The starting design is a 92-residue minibinder that lays its third helix against a helix and adjoining loop of the target, a recombinase zinc beta ribbon domain-containing protein from Micromonospora. All structures and binding outcomes here are computed, not measured.

Target sequence: MTTPADLDRWALRGLVHCGYCEEPMQPAQQDGQPRSYRCLSPCGRSATDANGLELMAFRTAVAARTDWGATIRRSDLTTLAADTWARIVVHGDLADVRFVPA

Starting binder: SKELYKYYKKSKKLAKDYYKDLKEKVKGSPEGKKLFKNFEASAKDLIKELEEGLKKLESGKSVSAKDQSDIFFMVQNVIAQKEVIMKVIKAE

Here is the predicted structure of the unmutated complex.
Amino acid sequence: MTTPADLDRWALRGLVHCGYCEEPMQPAQQDGQPRSYRCLSPCGRSATDANGLELMAFRTAVAARTDWGATIRRSDLTTLAADTWARIVVHGDLADVRFVPA
Amino acid sequence: SKELYKYYKKSKKLAKDYYKDLKEKVKGSPEGKKLFKNFEASAKDLIKELEEGLKKLESGKSVSAKDQSDIFFMVQNVIAQKEVIMKVIKAE
């Protein structure tokens, strides 16, 4: 069962897509390891760090829009991302990320 | 902790320094002035949250993981807005 806290923890769920296979990337975390978004088999690409991607999405969204309220926090990221982006396409690592507008 | 306290102190100074710098630099930029109003509100909210966090730390209390994360992103918001304003000023 997914709780509200679990939903906030994975703010980009449903938005992250693999640039190679074009499939959605899924939330993933092993015990004691960083959160990530990963492409399920057969893509074979490495997972993308969730903290880094989420920060990039946040800063890109703030830079792209001037119509947000003055105060935007991490707890707003799920709504901010969903309102700003249709897809977030990740090819190799955080240097090759494309933000597709909603 | 001591590291969180230092970060909040530094972040408060950053927000105040950005405010003073941008207030002066937007004077010749109508579009910069529009964006600065939003920046000013964001910086004021951030400073308020940082002061509350510092009070907790100074009294020996902890700041929750959620609040730490929210404050970190509020800092990132202020930084991002400053960058946008500087680009707009250069374009004008």

On binder helix 3, F73 rests among target L55, F58, R73 and R74, D70 hydrogen-bonds to target R74 and S75, and E83 pairs with target R59. Helix 2 lines the target loop. Each mutant is compared with the parent sequence, the best design so far.

## A80T

How should A80T rank against the parent sequence? Far above it in predicted binding, so the mutation is kept. Alanine on helix 3 touches target V62. Threonine also reaches target A63 and hydrogen-bonds to R59, which loses its bond to binder Q76. Having both a methyl and a hydroxyl probably suits this partly nonpolar, partly charged patch.

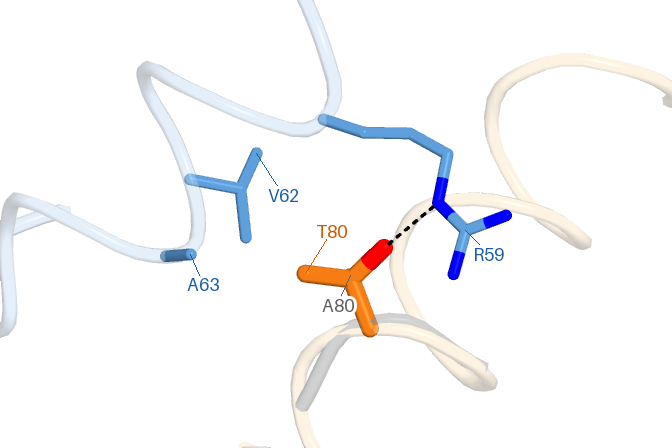
A80T, with the old side chain gray, the new one orange, and target R59, V62 and A63 blue. The close-ups each come from a single predicted structure, whose polar contacts are dashed; the text follows the consensus of the predictions, so the two can differ.

## A41V

Were the binder to carry A41V, how would it fare? About the same, by prediction, and the parent sequence stays. Alanine on helix 2 rests on target A70, whereas valine only grazes target T71, so the extra bulk seems to add little.

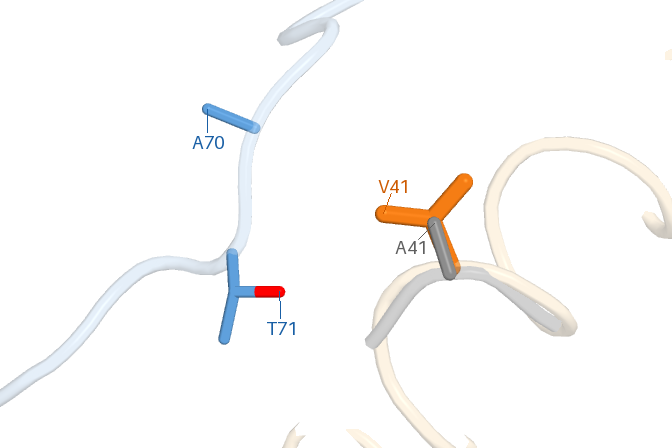
A41V beside target A70 and T71.

## D70Y

Does D70Y make a better or a worse binder? A far worse one is predicted. Aspartate lies against target R73 and hydrogen-bonds to S75 and the backbone of R74 and S75. The mutant cannot be placed reliably, but a bulky ring is unlikely to reproduce those bonds.

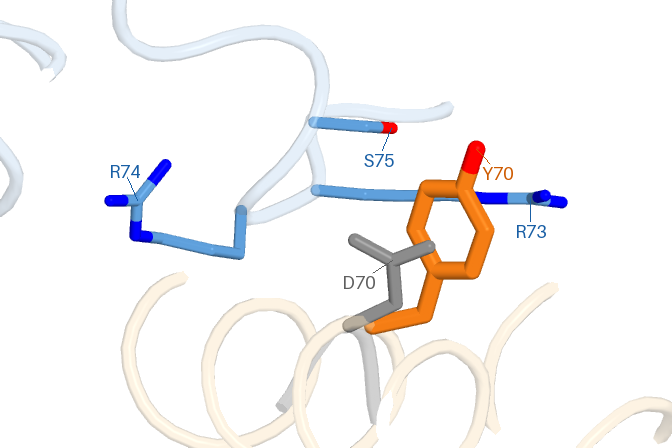
D70Y overlaid on the parent pose, with target R73, R74 and S75.

## F73V

Would F73V compromise the binder's hold? Yes, severely, according to the prediction. Phenylalanine spans target L55, F58, R73 and R74. Valine is probably too short to fill that space, though the mutant has no dependable pose to confirm it.

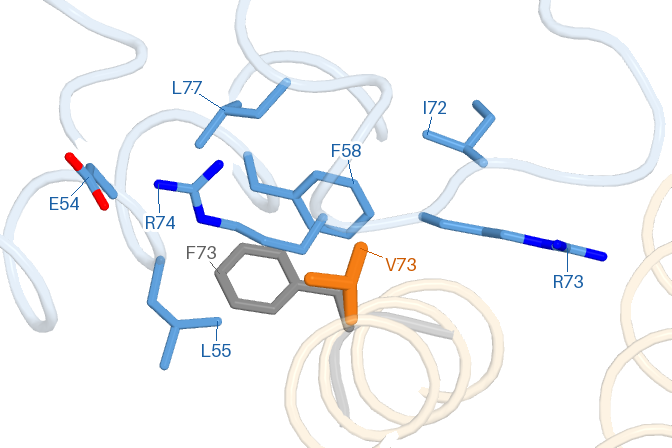
F73V overlaid on the parent pose, with target L55, F58, R73 and R74.

## Q76M

Is Q76M expected to increase affinity? No, a large decrease is expected. Glutamine on helix 3 lies against target L55 and R59, while methionine meets target F58 and L77 with the binder sitting differently. A nonpolar side chain here may favor a poorer arrangement.

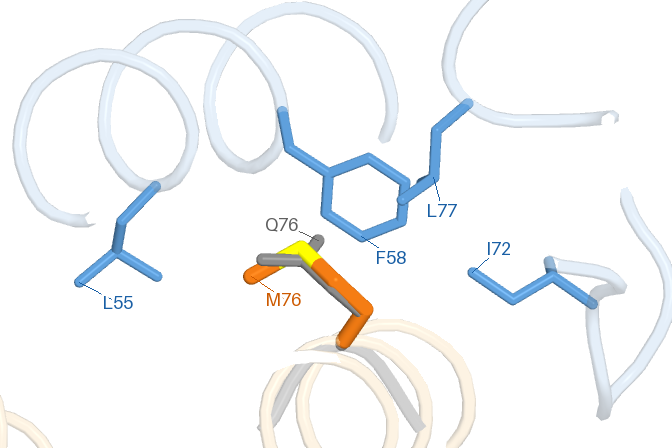
Q76M near target L55, F58 and L77, with the old binder laid onto the new pose.

## F73M

Where does F73M rank in binding? Far below the parent sequence, as computed, and its placement is uncertain. Methionine is hydrophobic, but its flexible chain presumably cannot replace a flat ring against target L55 and F58.

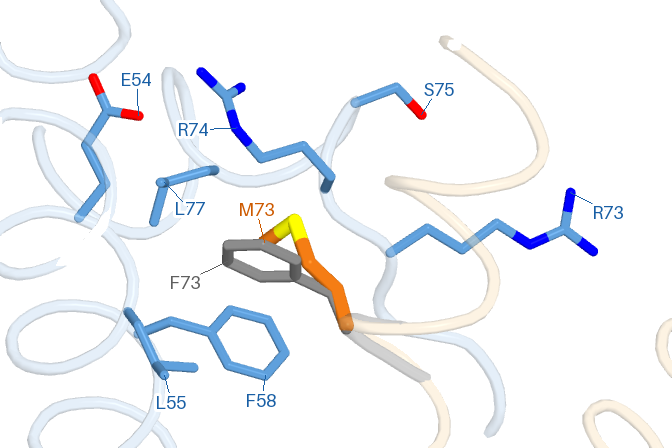
F73M superimposed on the parent pose, with target L55, F58, R73 and R74.

## Q76D

How would a binder carrying Q76D fare? Far worse, the prediction says, and no trustworthy pose emerges. Although target R59 is positive, the shorter, negative aspartate may give up glutamine's packing and sit poorly beside target L55.

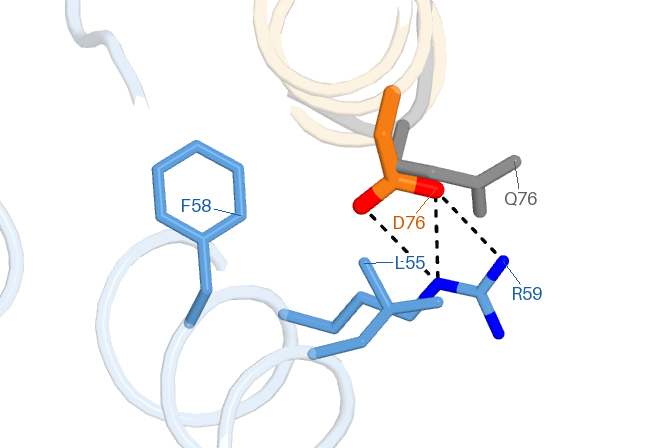
Q76D with target L55, F58 and R59.

## S42D

Is the binder better or worse with S42D? Far worse, as modelled. Serine on helix 2 hydrogen-bonds to the backbone of target A70. The mutant's contacts are unresolved, but a larger, charged group may not fit so close to the loop.

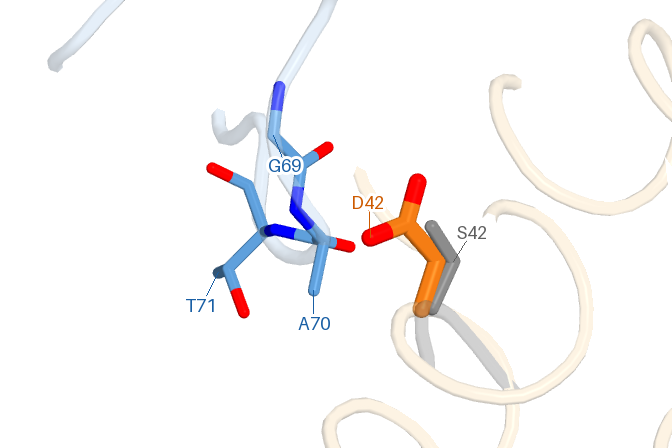
S42D laid onto the parent pose, with target G69, A70 and T71.

## F73Q

Is F73Q likely to loosen the binder's grip? Yes, a large loss is predicted, with no clear binding pose. Glutamine puts a polar amide where the ring meets target L55 and F58. Together with valine and methionine, it suggests that this site needs an aromatic residue.

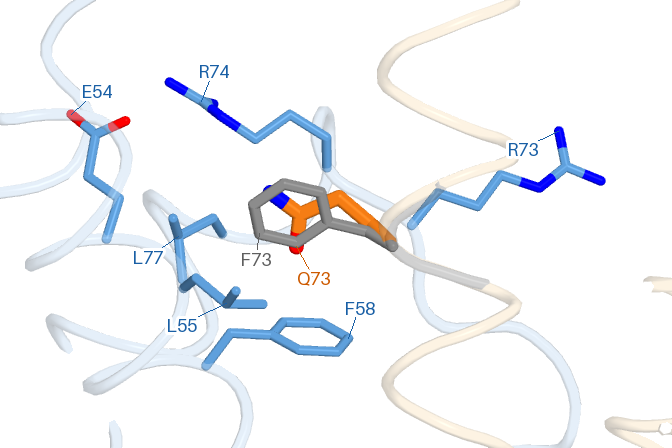
F73Q laid onto the parent pose, with target L55, F58, R73 and R74.

## E83D

Should E83D raise affinity? No, a decrease is expected. Either acid on helix 3 forms a salt bridge with target R59, and binder Q76 even regains its hydrogen bond to that arginine. The contacts do not explain the loss.

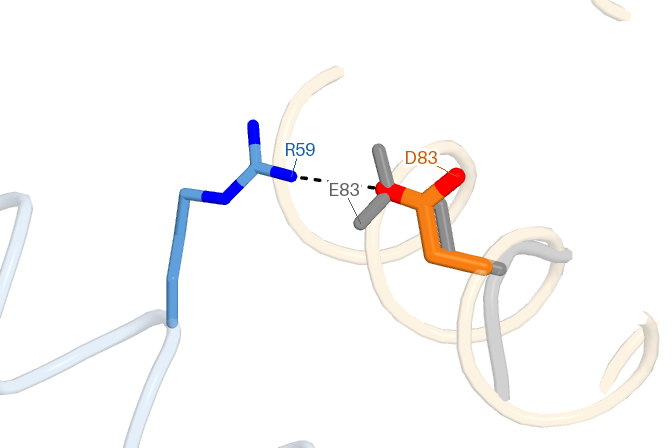
E83D beside target R59.

## K66L

How does K66L compare with the parent sequence? It falls below it in predicted binding. Lysine on helix 3 only brushes target S75, and leucine makes no lasting contact. So slight a contact leaves the decline unexplained.

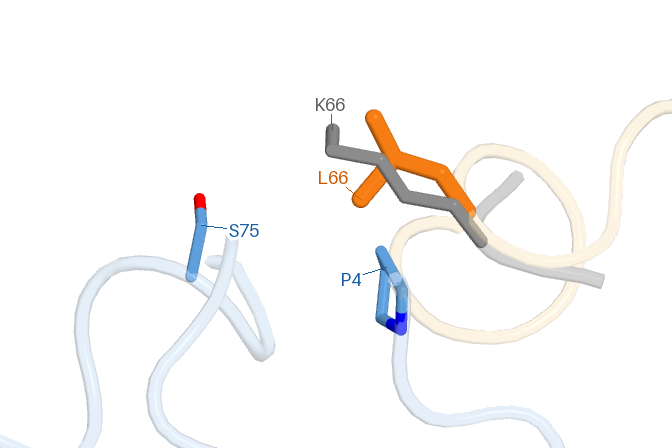
K66L with target P4 and S75.

## D70G

What if the binder carried D70G? It is expected to bind far worse. Glycine removes the side chain that bonds to target R74 and S75, and may also loosen helix 3. As with tyrosine, no reliable pose remains, which points to the carboxylate as an anchor.

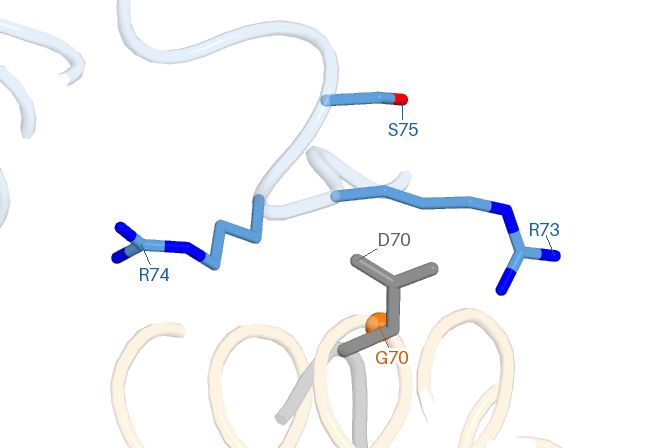
D70G with target R73, R74 and S75.

## S69H

Does S69H help or harm binding? It does great harm, by prediction. Serine and histidine both lie against target R74 from helix 3. Crowding by the larger ring is possible, but the contacts show no cause.

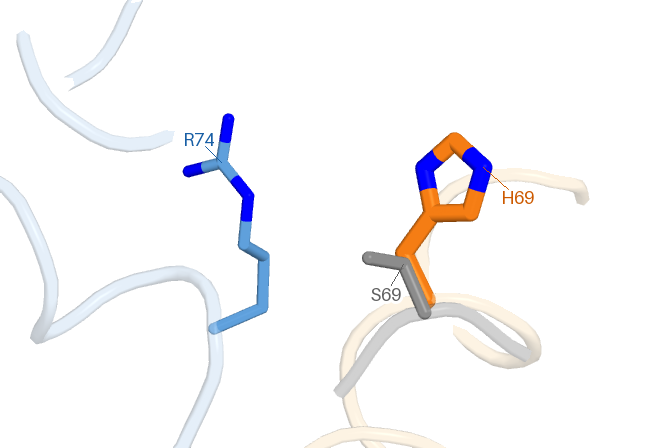
S69H beside target R74.

## D45N

Would D45N weaken the hold on the target? Probably not: the computed hold is about the same, and the parent sequence stays. Both side chains hydrogen-bond from helix 2 to target T71, so the negative charge appears dispensable.

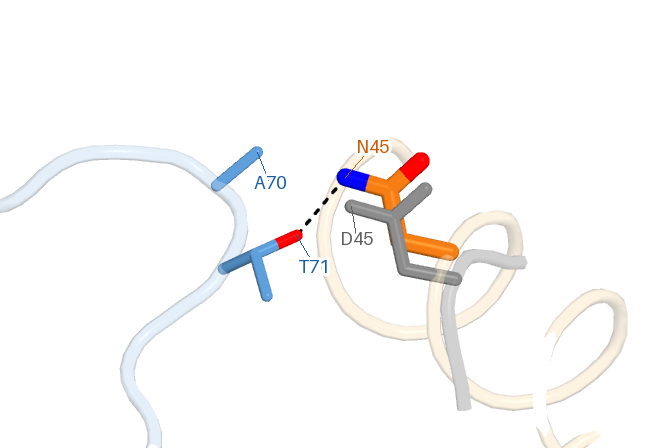
D45N with target A70 and T71.

## F73Y

Is higher affinity expected from F73Y? Yes, an increase is expected, and the mutation joins A80T in the parent sequence. Tyrosine keeps the ring's contacts with target L55, F58, R73 and R74 and adds a hydrogen bond to the L55 backbone. The gain plausibly comes from securing the ring without sacrificing its packing.

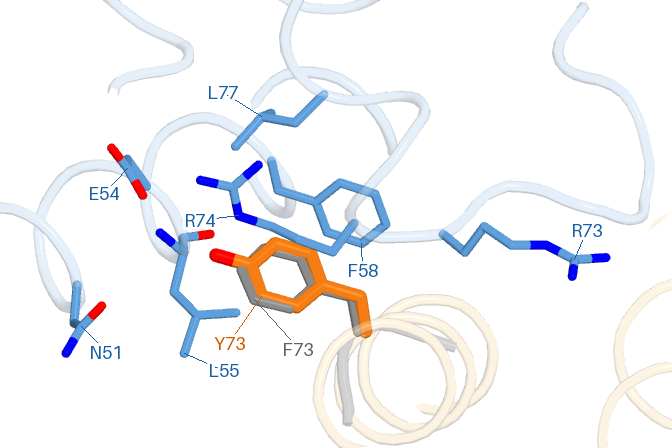
F73Y among target L55, F58, R73 and R74.

## Q81R

Where should Q81R stand against the parent sequence? Above it in predicted binding, so it is carried forward. Glutamine on helix 3 scarcely reaches target V62, whereas arginine rests on target A70 and hydrogen-bonds to the backbone of G69 and A70. Binder N77 also gains a bond to the target A70 backbone, and binder Q76 now meets target F58. Arginine's length and hydrogen-bond donors seem well matched to the loop's carbonyls.

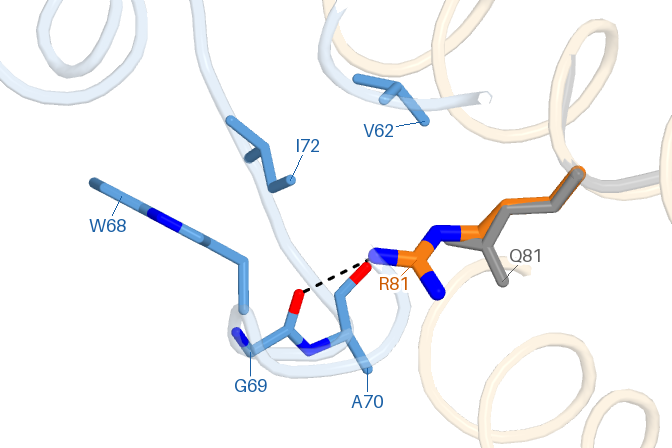
Q81R with target V62, G69 and A70.

## T80S

With T80S, how would the binder fare? Worse, as modelled, so threonine stays. Serine touches target V62 and bonds to the R59 backbone, and binder Q76 gains a bond to R59. However, threonine's packing against target R59 and A63 is gone, suggesting that its methyl group matters.

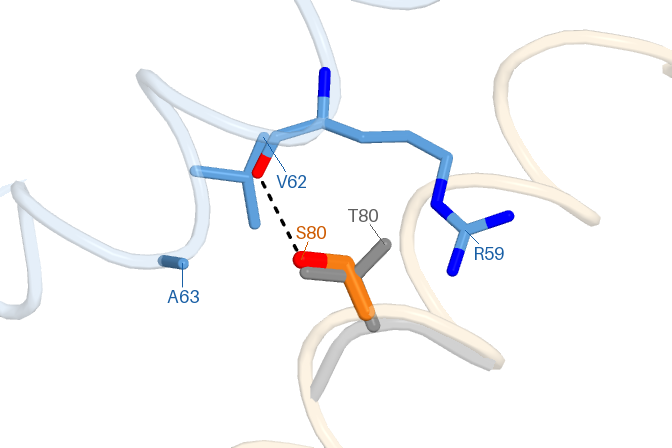
T80S with target R59, V62 and A63.

## E83Q

Does E83Q give a better or a worse binder? Neither: predicted binding stays comparable, and the mutation is not adopted. The salt bridge to target R59 becomes a hydrogen bond, while binder Q76 trades packing against R59 for a hydrogen bond to it. Given the aspartate result, length may matter more here than charge.

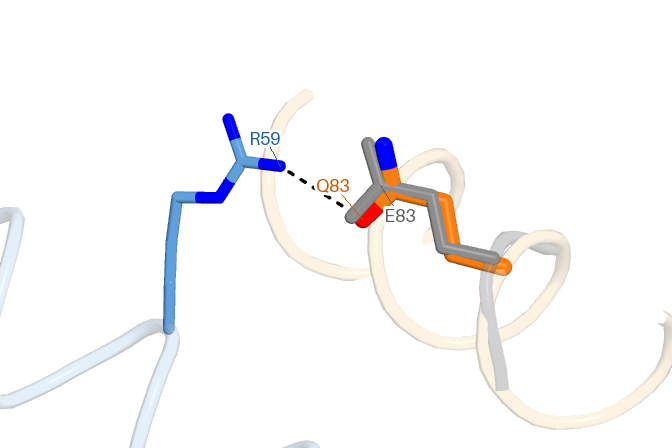
E83Q beside target R59.

## What the target wants

The best design is A80T/F73Y/Q81R, which has a confidently modelled interface and is predicted to bind far better than the start.

Final binder: SKELYKYYKKSKKLAKDYYKDLKEKVKGSPEGKKLFKNFEASAKDLIKELEEGLKKLESGKSVSAKDQSDIFYMVQNVITRKEVIMKVIKAE

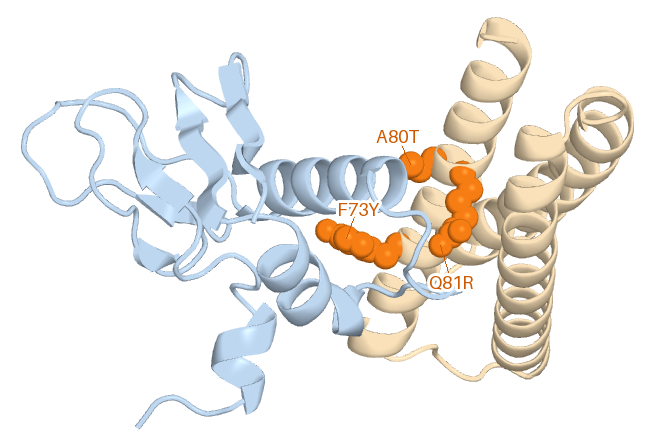
The final complex, with the target pale blue, the binder pale orange and the A80T/F73Y/Q81R side chains as orange spheres.

The predictions favor an interface carried mainly by binder helix 3. Position 73 wants an aromatic ring against target L55 and F58, preferably tyrosine, and position 70 wants aspartate to bond with target R74 and S75. Threonine at 80 suits target R59, V62 and A63, while arginine at 81 engages the loop backbone. Glutamine is the best residue tried at 76, and either glutamate or glutamine serves at 83.

The binder tolerates A41V and D45N without predicted gain. The predictions argue against removing the ring at 73, replacing D70, shortening residues 80 or 83, putting methionine or aspartate at 76 or leucine at 66, and exchanging the small serines for aspartate at 42 or histidine at 69.